Scientist: The target is a bacterial molybdopterin-guanine dinucleotide biosynthesis protein A, possibly just one domain: MLKDIVAVEPLADHRLRLRFEDGAEGVVALPDLVPFEGVFDPLRDPEVFRQVRVNADLGCIEWPSGADLDGDVLYARITGAKLPEFALEHMASTR

The starting binder is an antibody Fv: VH: EVQLVESGGGLVQPGGSLRLSCAASGFTFGYLYTHWVRQAPGKGLEWVGLINEITGYTIYDPKFQDRATISADNSKNTAYLQMNSLRAEDTAVYYCARTNLNSLQYWGQGTLVTVSS VL: DIQMTQSPSSLSASVGDRVTITCRASRDIRYYLNWYQQKPGKAPKVLIYYADLLMEGVPSRFSGSGSGTDYTLTISSLQPEDFATYYCLQTYSDPLTFGQGTKVEIK

Computed backbone of the complex, before any changes:
Amino acid sequence: MLKDIVAVEPLADHRLRLRFEDGAEGVVALPDLVPFEGVFDPLRDPEVFRQVRVNADLGCIEWPSGADLDGDVLYARITGAKLPEFALEHMASTR
Amino acid sequence: EVQLVESGGGLVQPGGSLRLSCAASGFTFGYLYTHWVRQAPGKGLEWVGLINEITGYTIYDPKFQDRATISADNSKNTAYLQMNSLRAEDTAVYYCARTNLNSLQYWGQGTLVTVSS
Amino acid sequence: DIQMTQSPSSLSASVGDRVTITCRASRDIRYYLNWYQQKPGKAPKVLIYYADLLMEGVPSRFSGSGSGTDYTLTISSLQPEDFATYYCLQTYSDPLTFGQGTKVEIK
């Protein structure tokens, strides 16, 4: 059963603290998920990076630049679940 | 209140087998990885392996892979460690732990396994 | 497998001392390192996660630092309740591996 992301906190060094509706919490570094390219390139700037918010309707976190990251992928990352390689390849580029 | 309780420890003969249980309660969130960690008397912590309780996916330290099996029964909110071909060096306190915040945040009290003739 | 080399193996210190414990990973672990405290007869307790983030309820005299392969736990002013054994754990790559531990003893 997929869990909704309910909170995101931007931290130093492009890190994100995440909390999910089931109480699971974890930290990820953005560069470990996606390269700083395309819609993610503006996030190199810490001031832009800090503008992240939860989009509860879509179940994701998003930035004003148009970048977003899927809550399901984030949940799998912080709980230690492995994703199929094709799901990882589609995480950022298919949006 | 979050709790993990191990059970199934005790005295076992060399060459024997053991099945440990890790019963979880008080969690308000979904499935997390459950880990088994052991500690021989007076020694350091040693990671044995883990299970993802949703998918059944398991990982073991290679030194245990041919004689340890980790499983889970989600209807009982319980994970298990089966160890076979026990030797004296397997004498240890065995802990279960659950992940949160990129860490082993929740631990049981441990259960002692003694392998002795 | 990633090897974790923790030093020192033991140290003696007095209340009020600054204590520094280090862990070195055999390759880059990208901040995926935890610090645990264990007292005799008790399960370990996480102090620091993701290299430098303090677990809620842990006193601010504890801090973590480091990057790449080299990580440090610091206790700025040792208290009586801090005499314990400390372990690092890397969570970057399977299998997860602990350092061998550092016993902090009263001088």

How does it sit?

Colleague: The structures are predictions, and every shift in binding is a computational model's judgment, not a measurement. I'll mark heavy-chain residues H: and light-chain residues L:, numbered sequentially along each chain. Target residues have no prefix.

The third heavy loop follows a target strand, with H:N100 and H:L101 hydrogen bonding to the E25 backbone and H:N102 to that of V27. The first heavy loop meets D22, G23, T79 and G80. L:Y50 and L:L53 cover V27, with polar contacts around them: salt bridges from L:R30 to D32 and L:D52 to R15, and hydrogen bonds from L:Y32 to D32 and L:Y49 to R17.

Scientist: What happens with F to W at position H:29 and D to L at L:52?

Colleague: That variant is less likely to bind, by the model. H:F29 lies against D22 and G23, where tryptophan may be too bulky, and leucine cannot keep the L:D52 salt bridge to R15. No reliable placement emerges, so these explanations are inferences.

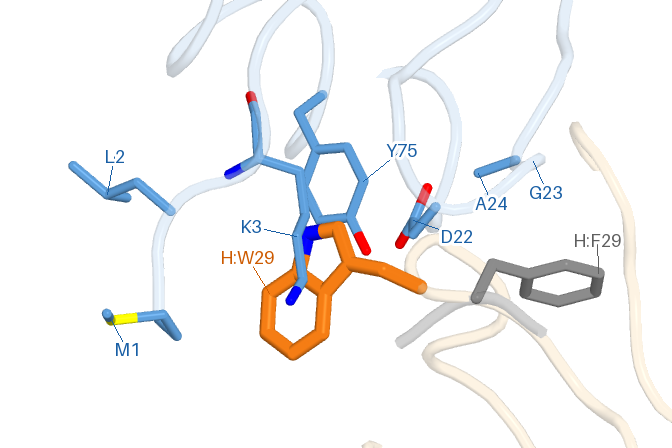
F to W at H:29, overlaid on the baseline pose near D22 and G23, with the old side chain gray, the new orange and target residues blue. Dashes in these pictures mark polar contacts in a single prediction; a bond that most other predictions lack is treated as absent in the text.

Scientist: And T to S at H:28, L to A at H:101 and Y to K at L:50?

Colleague: The model finds binding less likely and gives no dependable pose. H:T28 only grazes D22, but alanine shortens the side chain resting on E25. Lysine replaces a ring lying on R15 and V27 with a positive charge that R15 could repel.

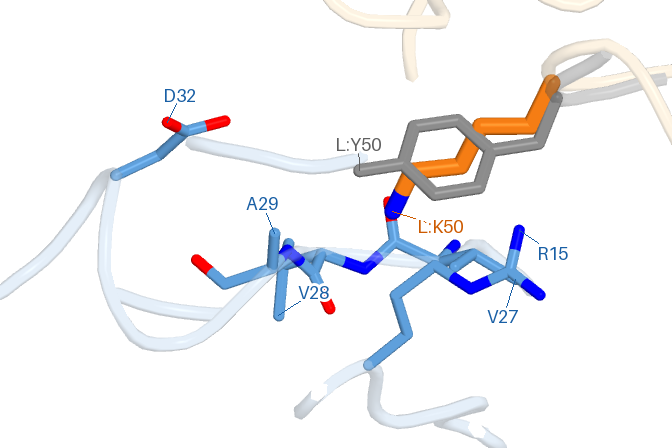
Y to K at L:50, overlaid on the baseline pose near R15 and V27.

Scientist: Suppose we take F to Y at H:29 and Y to F at L:50.

Colleague: Predicted binding becomes less likely, and the docking is uncertain. One hydroxyl is added near D22 and G23, and another removed near R15 and V27. Both rings survive, so the baseline contacts don't readily explain the loss.

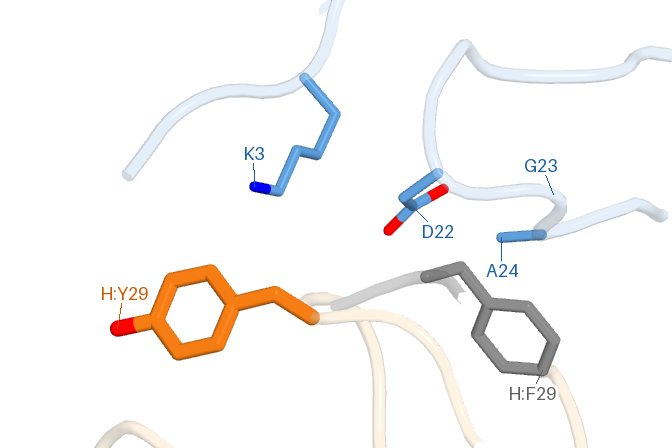
F to Y at H:29, overlaid on the baseline pose near D22 and G23.

Scientist: How about Y to F at H:33, Y to P at L:50 and D to H at L:52?

Colleague: This one is less likely to bind, by the model, which cannot place it confidently. Phenylalanine lacks the hydroxyl that lets H:Y33 bond to the G80 backbone. Proline removes the ring over V27, and histidine the negative charge facing R15. Any of these could contribute.

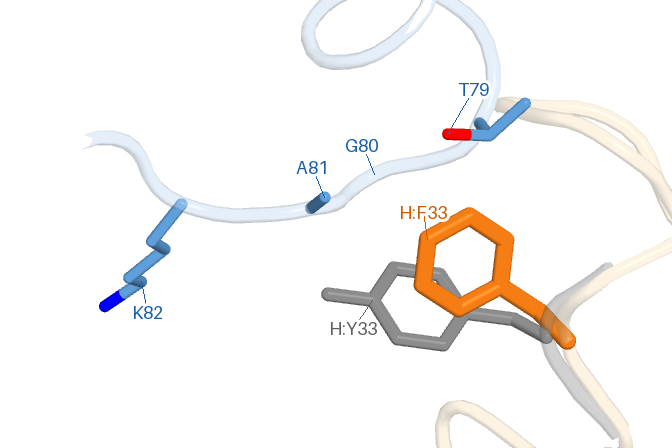
Y to F at H:33, overlaid on the baseline pose near T79 and G80.

Scientist: What about I to Y at H:54 with Y to I at L:32?

Colleague: The model makes this variant more likely to bind, so it becomes the baseline. H:54, previously without a steady contact, now hydrogen bonds to the M1 backbone. L:32 trades its bond with D32 for packing against S93. Elsewhere H:I59 gains R95, while H:F29 loses its packing on G23 and H:N100 its packing on E25. Reaching the target's ends may help, but neither change is isolated.

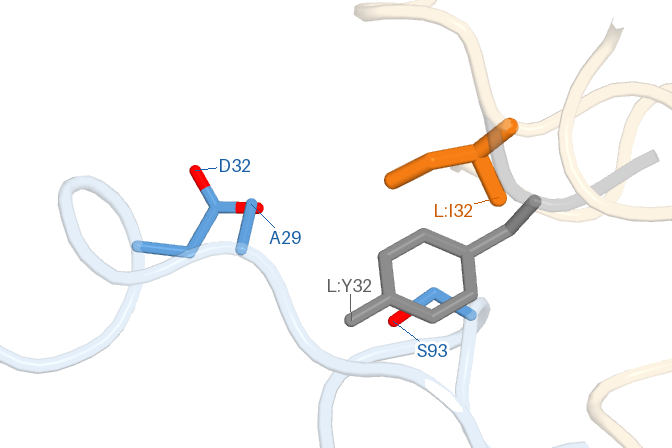
Y to I at L:32, with A29, D32 and S93.

Scientist: From there, Y to A at H:31, R to E at L:30 and Y to L at L:92?

Colleague: Binding is far less likely in the prediction, with no trustworthy pose. Alanine removes the ring against T79, and glutamate turns the salt bridge with D32 into a probable repulsion. L:Y92 has only glancing contact with A92 and S93.

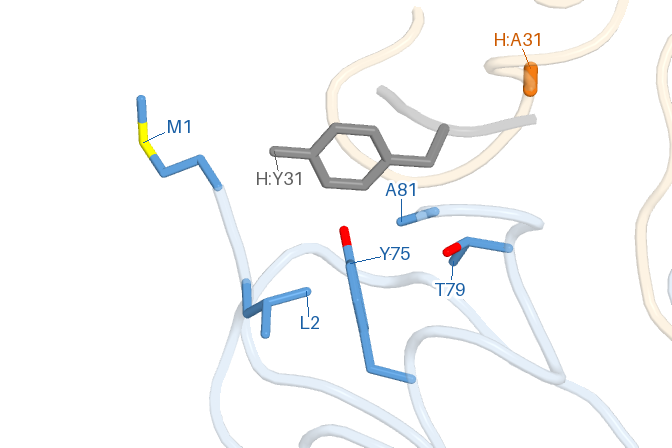
Y to A at H:31, overlaid on the baseline pose near Y75 and T79.

Scientist: And Y to F at H:31 with L to I at H:101?

Colleague: By the model, it is far less likely to bind. The ring beside T79 loses its hydroxyl, and isoleucine branches close to the backbone that pairs with E25, perhaps disturbing that bond. Without a firm pose, I can't separate the effects.

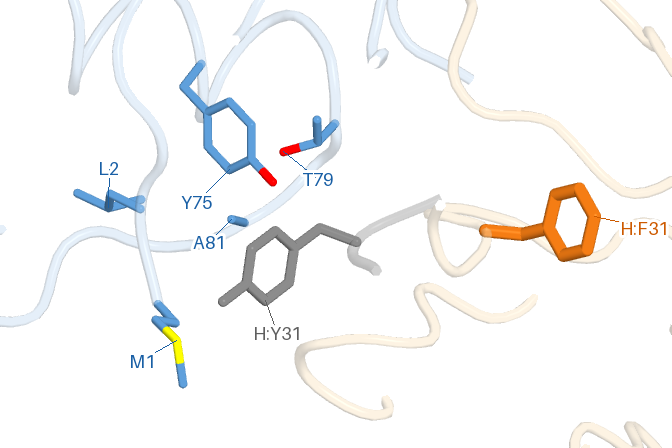
Y to F at H:31, overlaid on the baseline pose near Y75 and T79.

Scientist: Take Y to M at H:31, Y to W at H:57 and L to M at H:101.

Colleague: The modelled likelihood of binding drops sharply, and no convincing complex forms. Flexible methionines may fit T79 and E25 less snugly than tyrosine and leucine do. Tryptophan enlarges a residue that only brushes R95.

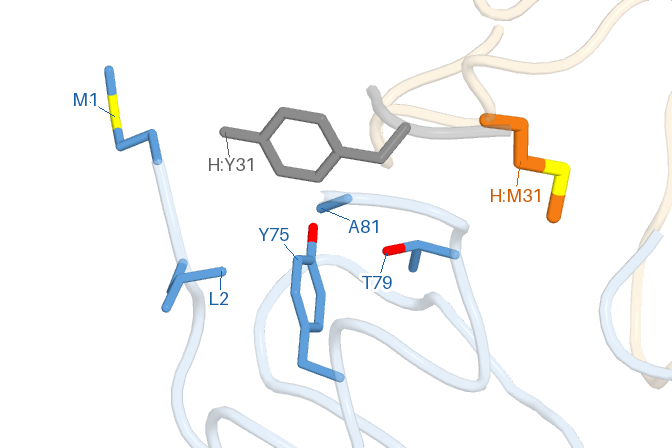
Y to M at H:31, overlaid on the baseline pose near Y75 and T79.

Scientist: What if Y to F at H:31 comes with H to A at H:35?

Colleague: That is much less likely to bind, by the model, and its position is unresolved. H:H35 rests against R95 and bonds to its backbone, and alanine cannot supply that side-chain bond. Both variants with H:F31 fare badly, which casts suspicion on losing the hydroxyl, though each carries another change.

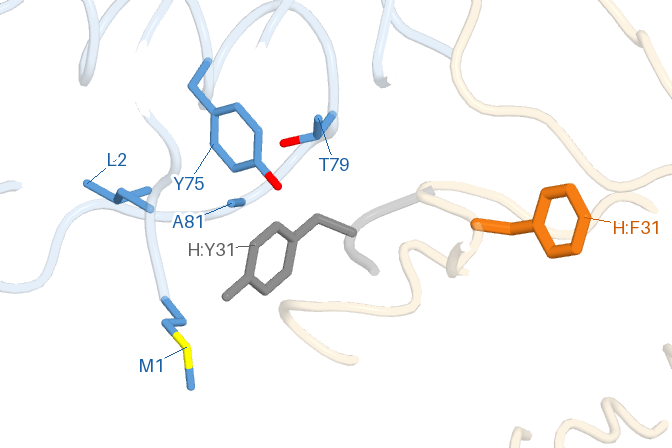
Y to F at H:31, overlaid on the baseline pose near T79 and A81.

Scientist: How do L to H at H:32 and Y to P at H:33 fare?

Colleague: They leave it far less likely to bind, according to the model, with no settled pose. Histidine puts a polar ring where leucine skims T79. Proline removes the tyrosine covering T79, G80 and R95 and constrains the loop. Either might be responsible.

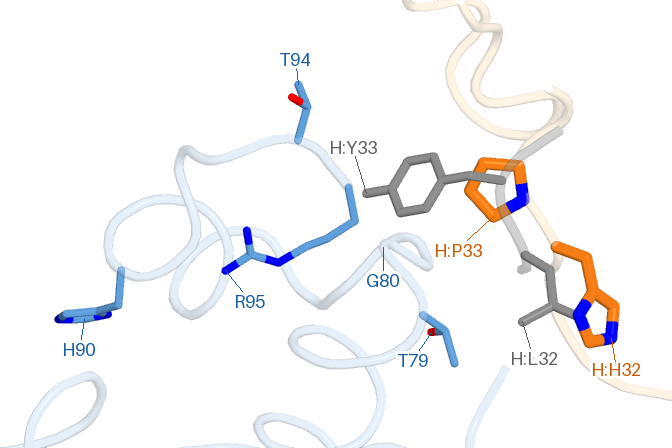
L to H at H:32 and Y to P at H:33, with T79, G80 and R95.

Scientist: And Y to P at H:33 with N to Q at H:52?

Colleague: This variant is more likely to bind, by the model, and is the new baseline. Proline just grazes T79, while H:52 exchanges its bond to the G80 backbone for packing on A81. The pose shifts: H:L32 meets A24, and H:N100 bonds to the G23 backbone and regains packing on E25. Packing is lost between H:T55 and K82, H:I59 and R95, and H:N102 and V27.

A closer fit along G23 to E25 may outweigh those losses. Proline is evidently tolerated, so the previous result may reflect H:H32 or the absence of H:Q52.

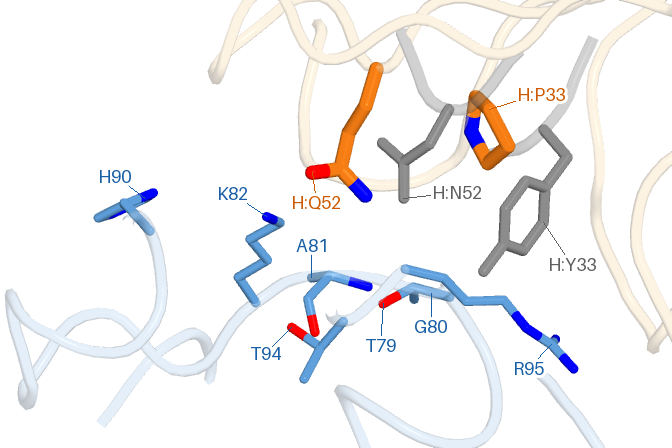
Y to P at H:33 and N to Q at H:52, with T79, G80 and A81.

Scientist: What of Y to E at H:57, N to D at H:100 and L to N at L:53?

Colleague: The model rates binding far less likely and finds no secure placement. Aspartate cannot donate hydrogen bonds to the G23 and E25 backbone as asparagine can, and brings negative charge beside E25. L:N53 puts a polar group against the hydrophobic L11 and V27. Glutamate might suit K82, but sacrifices the ring lying on it.

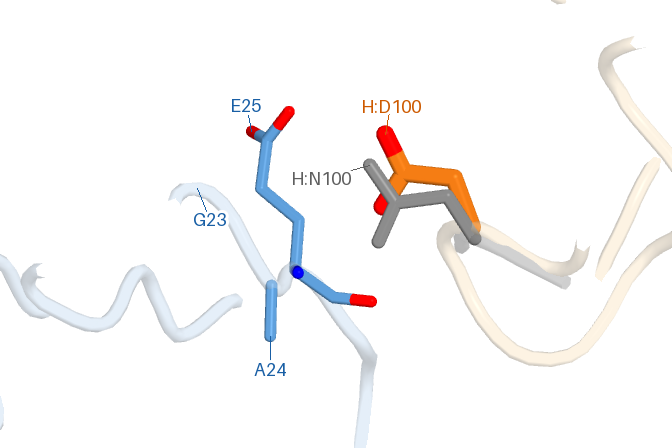
N to D at H:100, overlaid on the baseline pose near G23, A24 and E25.

Scientist: Consider L to I at H:32, R to K at L:30 and S to T at L:93.

Colleague: It comes out less likely to bind, by the model. Isoleucine keeps A24 and T79, and neither residue at L:93 makes steady contact. Lysine, however, scarcely reaches D32, and H:N100 loses its G23 bond as the pose moves. Arginine's longer reach and forked tip may be what sustain the salt bridge.

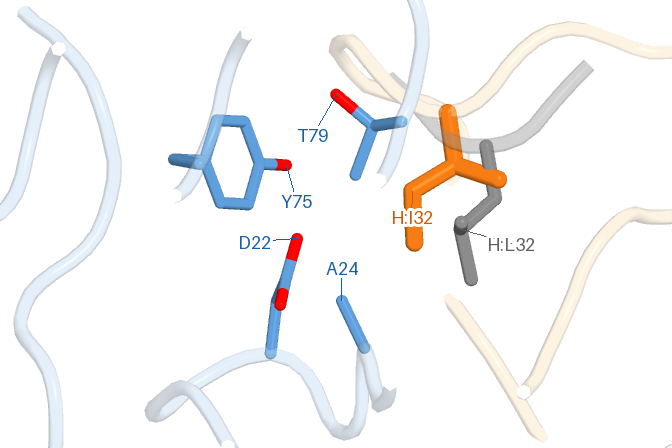
L to I at H:32, with A24 and T79.

Scientist: And L to P at H:101 with Y to W at L:50?

Colleague: Binding looks far less likely to the model, and the pose is unreliable. Proline has no backbone NH and restricts the loop's shape, which could spoil the pairing with E25. Tryptophan may crowd R15 and V27, where tyrosine fits.

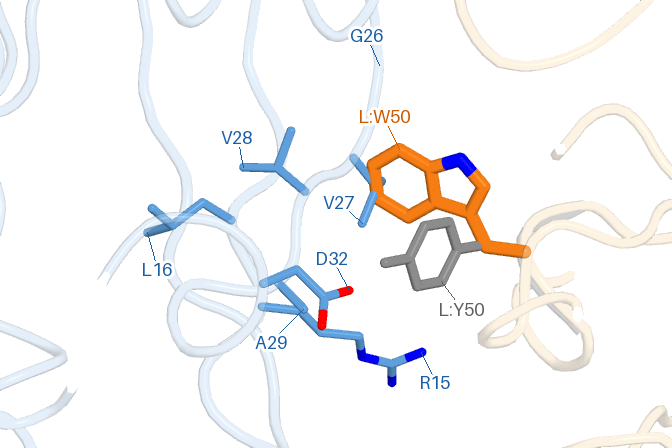
Y to W at L:50, overlaid on the baseline pose near R15 and V27.

Scientist: What follows from Q to A at H:105, I to D at L:32 and L to F at L:33?

Colleague: The variant is far more likely to bind, by the model, and takes over as baseline. None of these positions has a steady target contact before or after. Yet the pose shifts, bringing L:Y31 against R15 and A29, and L:Y50 against V28. The changes may act indirectly, by repositioning the loops, though I can't say which matters.

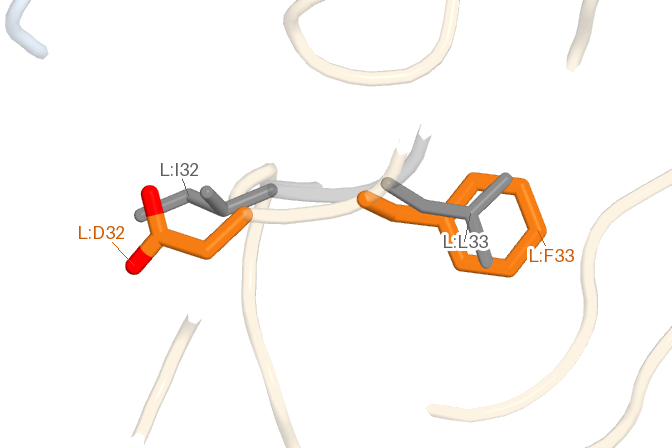
I to D at L:32 and L to F at L:33, with no target residue close enough to draw.

Scientist: How about Y to L at H:31 and Y to H at L:31?

Colleague: That makes binding less likely, as modelled. H:Y31 spans L2, Y75, T79 and A81. Leucine gains a backbone hydrogen bond to Y75, but packs against only Y75 and T79. Histidine swaps packing on R15 and A29 for faint contact with A29 and D32, and the shifted pose loses the L:R30 salt bridge. The smaller side chains seem to cover too little.

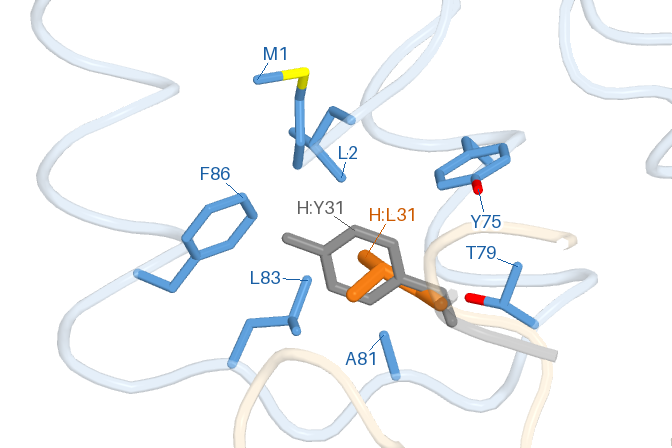
Y to L at H:31, with L2, Y75, T79 and A81.

Scientist: And Y to W at H:31 with R to Y at L:30?

Colleague: By the model, this is far less likely to bind. Tryptophan loses A81 but adds M1 and L83, including a bond to the M1 backbone, and H:Y57 gains P84. Meanwhile L:Y30 cannot form the D32 salt bridge, and L:Y31 leaves R15 and A29. The heavy-chain gains apparently don't repay the light-chain losses.

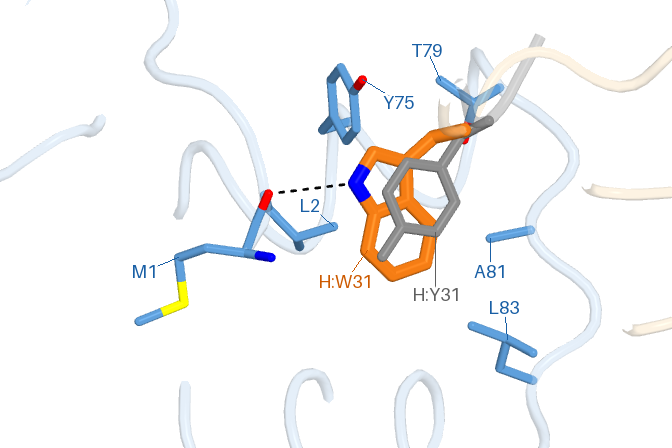
Y to W at H:31, with M1, L2, Y75, T79 and L83.

Scientist: What about restoring starting residues, with P to Y at H:33, Q to N at H:52 and Y to I at H:54?

Colleague: The result is less likely to bind, by the model. H:Y33 regains T79 and G80, and H:N52 trades A81 for the G80 backbone bond. H:54 has no steady contact either way. As the pose shifts, H:T28 bonds to the D22 backbone, but H:Y31 loses T79, H:L32 loses A24 and H:Y57 loses K82. The restored residues may hold their neighbours away from the target.

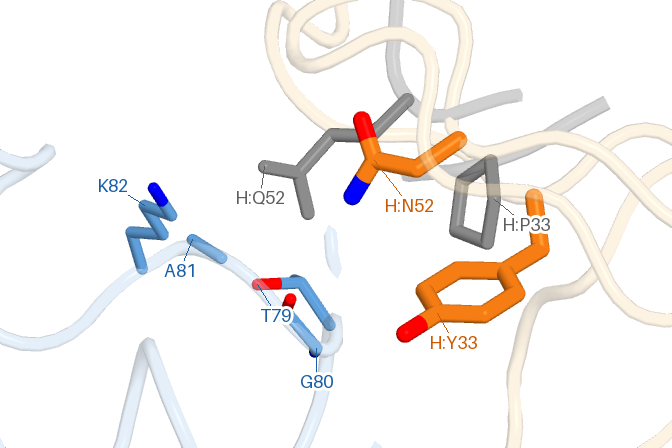
P to Y at H:33 and Q to N at H:52, with T79, G80 and A81.

Scientist: So which design is best overall?

Colleague: The one carrying H:P33, H:Q52, H:Y54, H:A105, L:D32 and L:F33. By the model, it is far more likely to bind than the start, and its interface is confidently predicted: VH: EVQLVESGGGLVQPGGSLRLSCAASGFTFGYLPTHWVRQAPGKGLEWVGLIQEYTGYTIYDPKFQDRATISADNSKNTAYLQMNSLRAEDTAVYYCARTNLNSLAYWGQGTLVTVSS VL: DIQMTQSPSSLSASVGDRVTITCRASRDIRYDFNWYQQKPGKAPKVLIYYADLLMEGVPSRFSGSGSGTDYTLTISSLQPEDFATYYCLQTYSDPLTFGQGTKVEIK

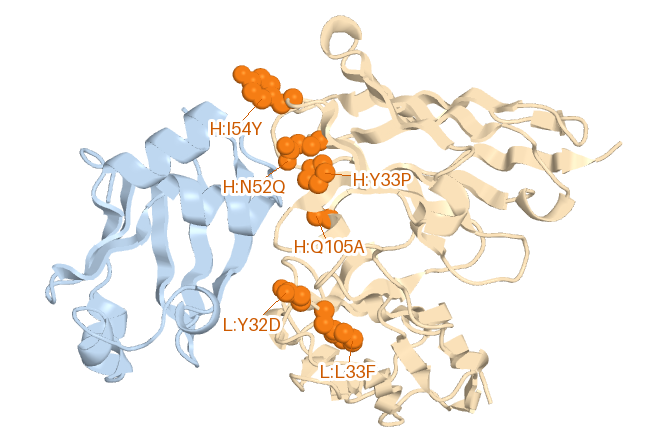
The whole final complex, with the target pale blue, the binder pale orange and side chains that differ from the start as orange spheres.

Scientist: What does this target want from a binder?

Colleague: The predictions favor hydrogen bonds along the backbone from G23 to V27, supplied by neutral asparagines at H:100 and H:102 with leucine between them. Beside that, they favor tyrosine at H:31 against L2, Y75, T79 and A81, leucine at H:32 on A24, and tyrosine at H:57 on K82, along with the H:P33 and H:Q52 pair.

On the light chain, they favor tyrosines at L:31 and L:50 over R15 and the V27 to A29 stretch, and leucine at L:53 on L11 and V27. Around these sit arginine at L:30 for D32, aspartate at L:52 for R15 and tyrosine at L:49 for R17. The trio H:A105, L:D32 and L:F33 is favored despite making no steady contact.

They argue against placing like charges together, disturbing the pairing with E25, or replacing H:Y31, H:L101, L:R30 or L:Y50, even with similar residues. Since every variant combines changes, these preferences are firmer for the combinations than for any single position.